Q: What surface does this nanobody cover on its target, an acyl carrier protein from Paenibacillus?

The target sequence is MNQNNLSQDINIIRELISSLSEPSRSIDSITTELAIENDLGIDSLQFIRFILEAEERLNRNIFNVENIAEIVTVGDIFELIQK

The starting nanobody is QVQLVETGGGLVQPGGSLKLSCAASGSISGIFLTGWYRQAPGKQRELVATMLSNGIAFSEDSVKGRFTISRDNAKNTVYLQMNSLKPEDTAVYYCNAYETSYGRRQYWGQGTQVTVSS

Co-folded model of the target and the binder:
């Protein structure tokens, strides 16, 4: 659809991941191969916070019970956004 | 449209227990996330515990082992069992429902005060 909106959505996701990471990381270091929990330190409740903020800021219904269980990496999130 | 009403707050001594209830005006079994936030004086509202529609629950590290979220779908009610209460648990507790059917919608209760003090 609109590539400017997709690029903006991806940048918002990077911003959220950057702010929720433990330890925190710069936005530029958030690459697709990084694991949400094991590499970025985002535990399960922090990931729920991410989901809520992401859907609010993107104004989109992205996540559901089934696809949440399959997310391991940043790249997995980007694939959901591109659908 | 869902309306949420919290009950069960009050004054309790440290180490005590309270069980909060959140009665919903409609079905909660299909709502994506239902849960509890709290807001202490001078602080931002924070997520305490929440539950996915499939029953999987999540809670803040500071309350793990002490607080348990549960729900009764037949009564359209979400509960927060709070044990081993500490003064730092003092806050207004809010029930929240996050629904994604026909757009994104959040519903908030009016809050119930929990005060933990000797």

A: It covers a largely helical patch, where the target's Leu45, Ile48, Ile51, Leu52, Phe63, Val65 and Ile68 lie among polar residues such as Arg49, Glu55 and Asn61. Numbering is sequential along each chain, not an antibody scheme. All structures and changes in binding here are computed, not measured.

Q: Tell me what Phe58Leu does to affinity for the target.

A: It raises predicted affinity. In CDR2, leucine rests against target Ser44 and Ile48 just as phenylalanine does, so the contacts don't explain the gain, though a smaller hydrophobe may fit more comfortably. This mutant becomes the current lead.

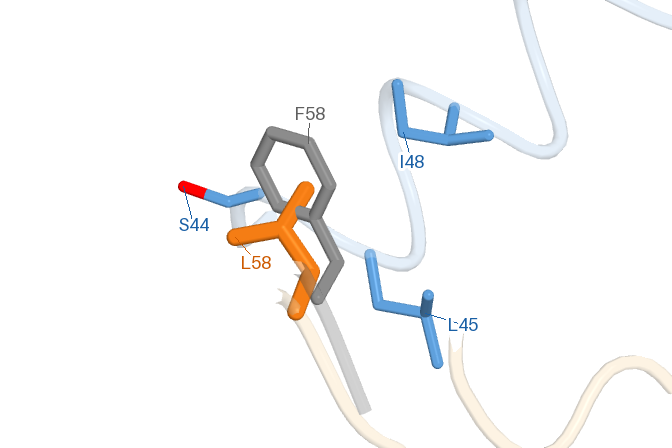
Phe58Leu beside target Ser44, Leu45 and Ile48, with the old side chain gray, the new one orange and target residues blue. Only one of the repeated predictions is pictured each time, with dashes for its possible hydrogen bonds; the text counts only contacts that most of the models share.

Q: Is Glu99Arg a gain-of-affinity substitution?

A: No, it reduces predicted affinity. Neither side chain at this CDR3 position holds a steady target contact, so the effect is probably indirect. Some packing appears elsewhere, but binder Glu60 loses its salt bridge to target Arg49, and binder Thr100 its backbone hydrogen bond to target Asn61.

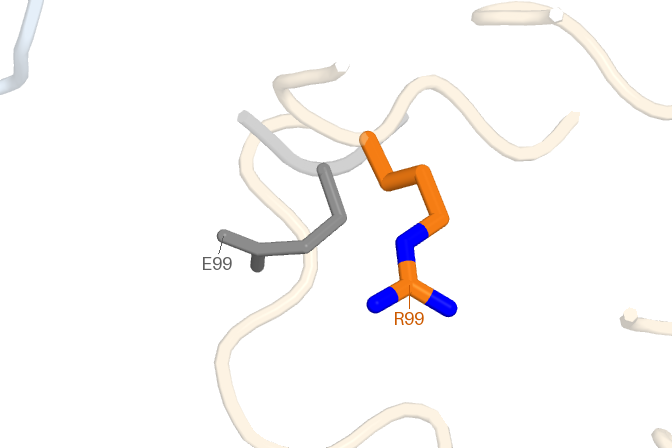
Glu99Arg, with no target residue close enough to draw.

Q: Would Phe32Leu with Ser59Gly and Gly103Ile be a step backward?

A: Yes, modelled binding worsens. In CDR1, leucine keeps target Asn64, Val65 and Ile68 but misses Phe63. Binder Gly59 gains a backbone hydrogen bond to target Ser44, Ile103 finds no steady partner, and the salt bridge to target Arg49 goes. This mutant alone can't apportion the blame.

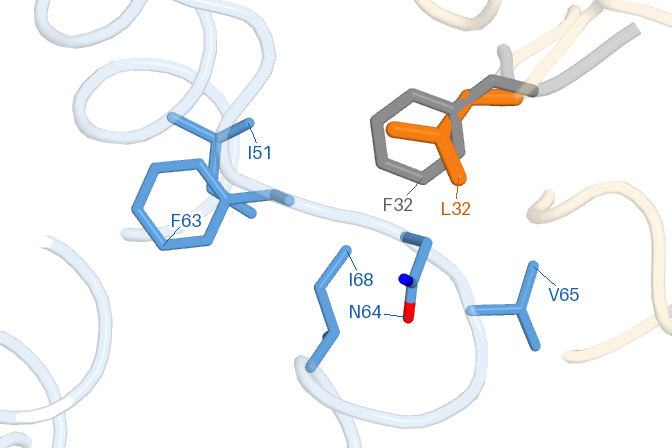
Phe32Leu with target Ile51, Phe63, Asn64, Val65 and Ile68.

Q: Does Phe32Leu by itself reduce affinity?

A: Yes, the predicted drop is large. Phenylalanine lies against target Phe63, Asn64, Val65 and Ile68, whereas leucine only grazes Phe63, Asn64 and Val65. This hydrophobic patch seems to need the ring's breadth, and the previous mutant's other substitutions may cushion its loss.

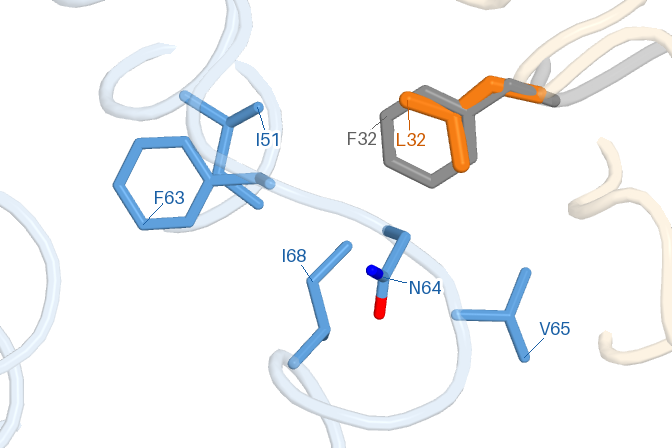
Phe32Leu near target Ile51, Phe63, Asn64, Val65 and Ile68.

Q: Tell me the effect of Leu33Gly, Tyr98Phe and Arg104Met together.

A: Predicted affinity falls steeply, and the complex can't be modelled reliably. The substitutions remove the CDR1 side chain covering target Ile48 and Leu52, the CDR3 hydroxyl bonded to target Glu55, and the charge paired with target Glu56. Any of these losses could contribute.

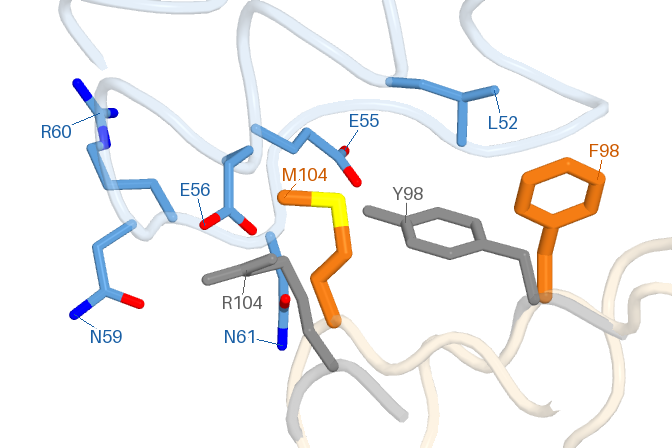
Arg104Met and Tyr98Phe, laid onto the earlier pose, with target Leu52, Glu55, Glu56, Asn59, Arg60 and Asn61.

Q: Is Gln106His a gain-of-affinity substitution?

A: Yes, predicted affinity improves. Glutamine at this CDR3 position has no steady target contact, while histidine brushes target Leu52. Its ring may cover the edge of the hydrophobic patch, though so light a touch is a thin explanation. It joins Leu58 in the current lead.

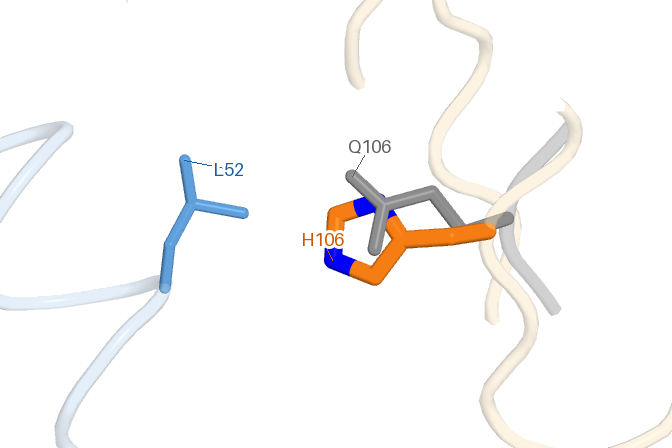
Gln106His beside target Leu52.

Q: Would Phe32Ser set this binder back?

A: Yes, predicted binding is far worse, with no dependable binding pose. In the current lead, the ring spans target Ile51, Phe63, Asn64, Val65 and Ile68. A small polar serine would presumably leave that surface unfilled.

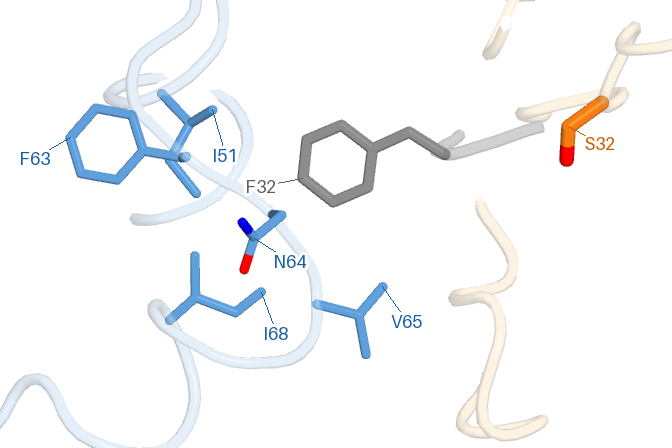
Phe32Ser, laid onto the earlier pose, with target Ile51, Phe63, Asn64, Val65 and Ile68.

Q: Do Phe32Asn, Ser53Val and Thr100Ser together reduce affinity?

A: Yes, sharply in the prediction, and the binder's placement becomes uncertain. Binder Ser53 only skims target Val65, while Thr100 touches and hydrogen-bonds to target Asn61. Trading the ring for a polar amide is the likeliest cause, given the other position 32 mutants, but it isn't isolated here.

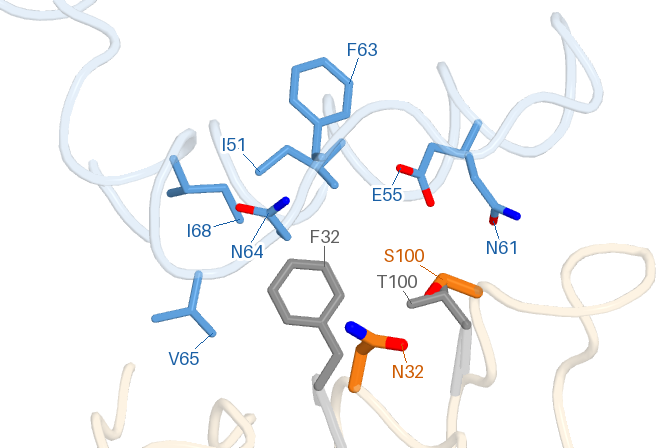
Phe32Asn and Thr100Ser with target Ile51, Glu55, Asn61, Phe63, Asn64, Val65 and Ile68.

Q: Tell me what Leu33Tyr, Ser53Lys and Thr100Asp do as a set.

A: They greatly lower predicted affinity, leaving no trustworthy pose. Tyrosine might crowd target Ile48 and Leu52, lysine brings charge near target Val65, and aspartate could be repelled by target Glu55. These possibilities can't be separated.

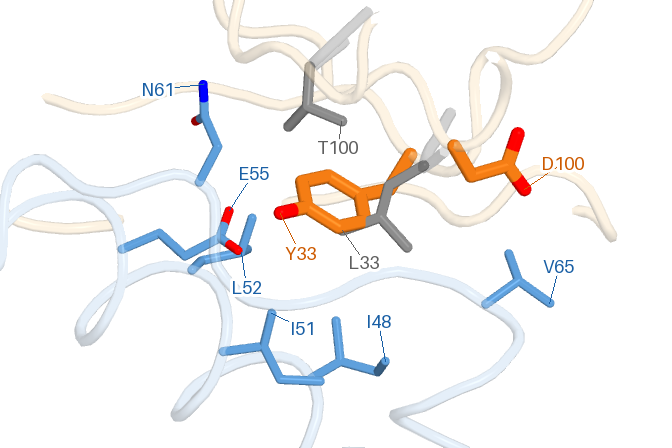
Leu33Tyr and Thr100Asp with target Ile48, Ile51, Leu52, Glu55, Asn61 and Val65.

Q: Is there an affinity gain from Ser53Val, Tyr98Ser and His106Trp?

A: No, a large loss is predicted, and the docking is unresolved. Serine is probably too short to replace binder Tyr98, which both leans on target Leu52 and hydrogen-bonds to Glu55. The other substitutions add bulk at lightly touching positions, so they may share responsibility.

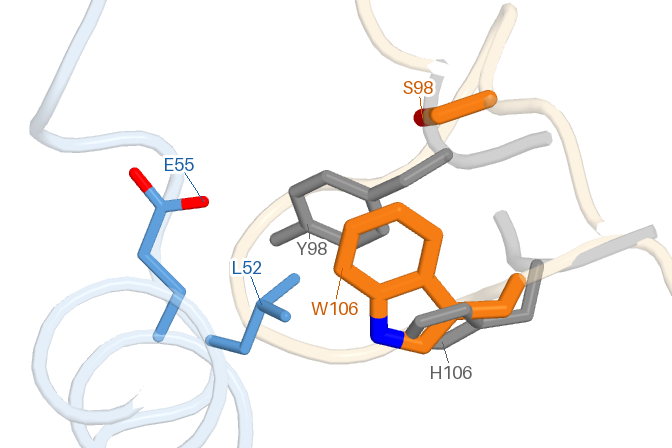
His106Trp and Tyr98Ser, laid onto the earlier pose, with target Leu52 and Glu55.

Q: Would Leu33Asn be a step backward?

A: Yes, a long one, with much weaker predicted binding and no reliable arrangement of the chains. Binder Leu33 nestles against target Ile48 and Leu52. Asparagine is similar in size, which suggests that the problem is polarity: those side chains offer its amide no hydrogen bonds.

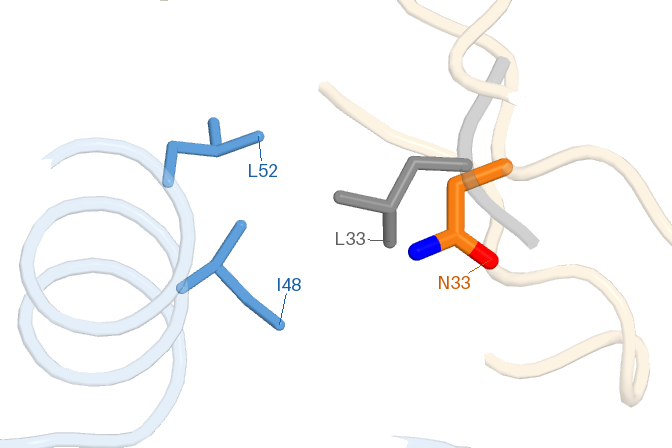
Leu33Asn, laid onto the earlier pose, with target Ile48 and Leu52.

Q: With His106 now present, does Phe32Leu reduce affinity?

A: Yes, predicted affinity is plainly lower. Leucine keeps target Asn64 and Val65 but gives up Ile51, Phe63 and Ile68, and binder Thr100 no longer rests on target Asn61. Being hydrophobic apparently isn't enough without the ring's reach.

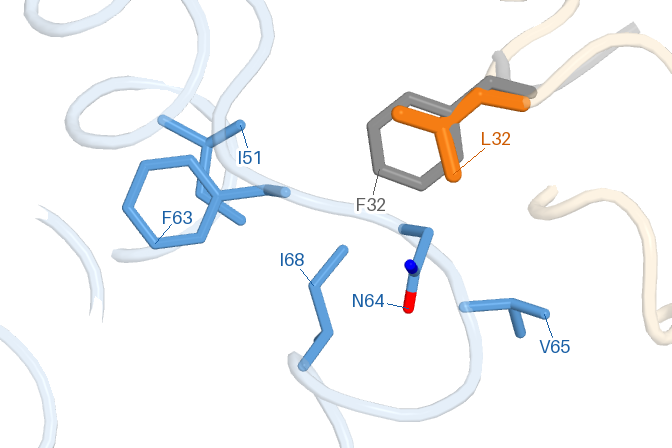
Phe32Leu among target Ile51, Phe63, Asn64, Val65 and Ile68.

Q: Tell me what Leu33Lys does to affinity.

A: It lowers it drastically in the prediction, and no convincing complex emerges. Lysine would put a charge where leucine meets target Ile48 and Leu52. As with asparagine, burying a polar group there is probably costly.

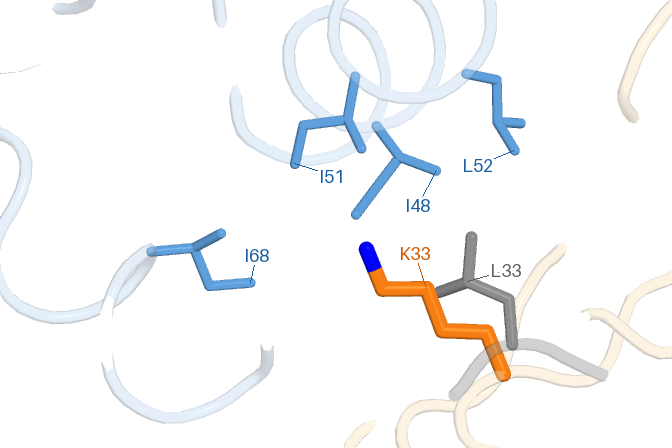
Leu33Lys, laid onto the earlier pose, with target Ile48, Ile51, Leu52 and Ile68.

Q: Is Arg104Leu a gain-of-affinity substitution?

A: No, predicted affinity is about unchanged. This CDR3 arginine forms a salt bridge with target Glu56 and hydrogen bonds with Asn59 and the Glu55 backbone. Leucine instead lies along target Glu55, Asn59, Arg60 and Asn61, and that packing may offset the lost polar bonds. The current lead keeps arginine.

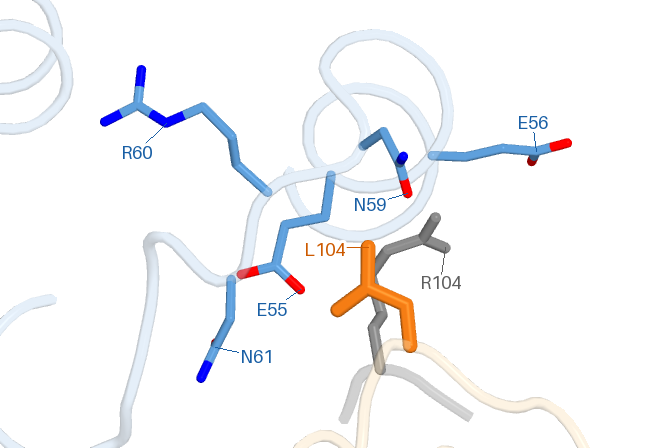
Arg104Leu with target Glu55, Glu56, Asn59, Arg60 and Asn61.

Q: Would Asn54Tyr, Ser59Arg and Tyr98Lys be a step backward?

A: Yes, modelled binding is much worse, and the pose is in doubt. Larger side chains replace binder Asn54, against target Val65, and Ser59, at the fringe of target Leu45. Lysine might pair with target Glu55 but lacks tyrosine's flat surface for Leu52. No single cause is established.

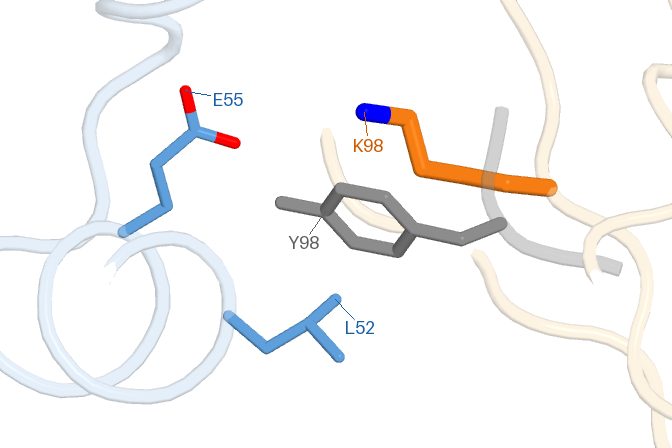
Tyr98Lys, laid onto the earlier pose, with target Leu52 and Glu55.

Q: Does Phe32Pro reduce affinity?

A: Yes, the computed loss is severe, and the binder can't be placed with confidence. Proline's compact ring is unlikely to span target Ile51, Phe63, Val65 and Ile68, and its restricted backbone may also distort CDR1.

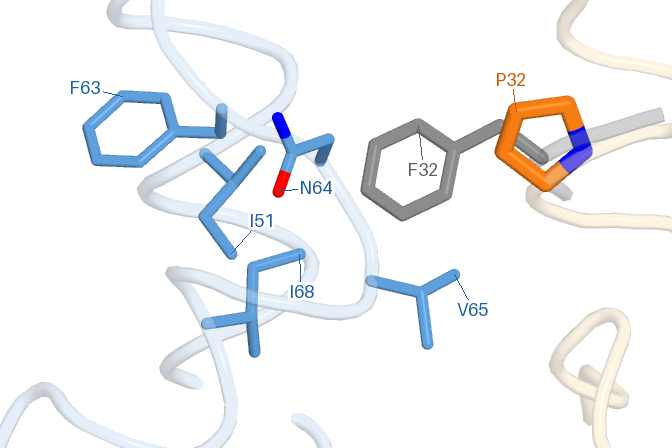
Phe32Pro with target Ile51, Phe63, Asn64, Val65 and Ile68.

Q: Tell me what Gly30Ser, Glu99Arg and Tyr102Asn do together.

A: They raise predicted affinity. Binder positions 30 and 99 still lack steady target contacts, but Asn102 hydrogen-bonds to target Asn61, where tyrosine has no lasting partner. Binder Ser101 and Arg105 also bond to that asparagine, while Thr100 loses its bond there and Arg104 lets go of target Glu55. A rearranged CDR3 may explain the gain, but no substitution earns individual credit, and Glu99Arg alone is unfavorable in the earlier lead. All three are carried forward.

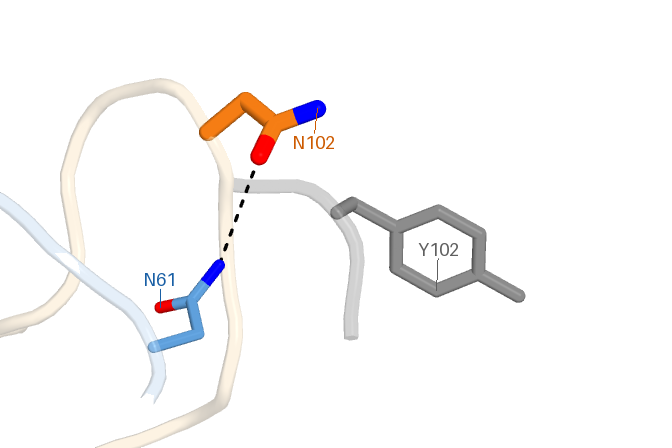
Tyr102Asn beside target Asn61, with the old binder laid onto the new pose.

Q: Which design is best overall?

A: That mutant, which combines Gly30Ser, Phe58Leu, Glu99Arg, Tyr102Asn and Gln106His. It is predicted to bind far better than the starting nanobody, with a confidently modelled interface.

Its sequence is QVQLVETGGGLVQPGGSLKLSCAASGSISSIFLTGWYRQAPGKQRELVATMLSNGIALSEDSVKGRFTISRDNAKNTVYLQMNSLKPEDTAVYYCNAYRTSNGRRHYWGQGTQVTVSS

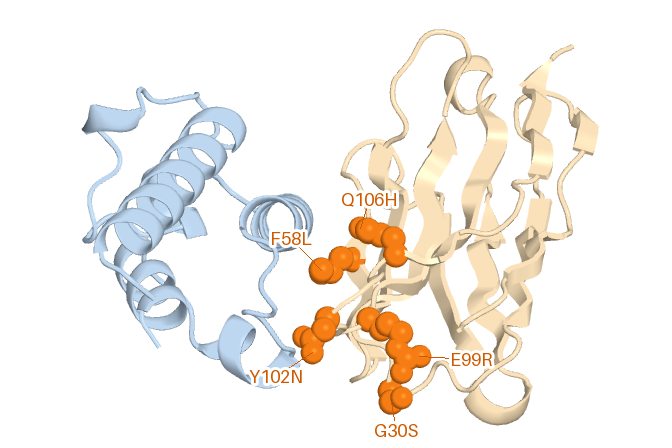
The whole final complex, with the target pale blue, the binder pale orange and side chains that differ from the start as orange spheres.

Q: What does this target want from a binder?

A: The predictions chiefly favor hydrophobic cover from CDR1: a broad aromatic at binder position 32 for target Ile51, Phe63 and Val65, and leucine at 33 for target Ile48 and Leu52. They also favor leucine over phenylalanine at 58, and histidine over glutamine at 106. Tyrosine at 98 seems worth keeping for target Leu52 and Glu55, although it is only ever replaced alongside other residues.

Around that core, the best model pairs binder Glu60 with target Arg49 and surrounds target Asn61 with hydrogen bonds from binder Ser101, Asn102 and Arg105. Position 104 tolerates either arginine or leucine. The clearest things to avoid, by these predictions, are smaller or polar residues at 32 and polar or charged ones at 33.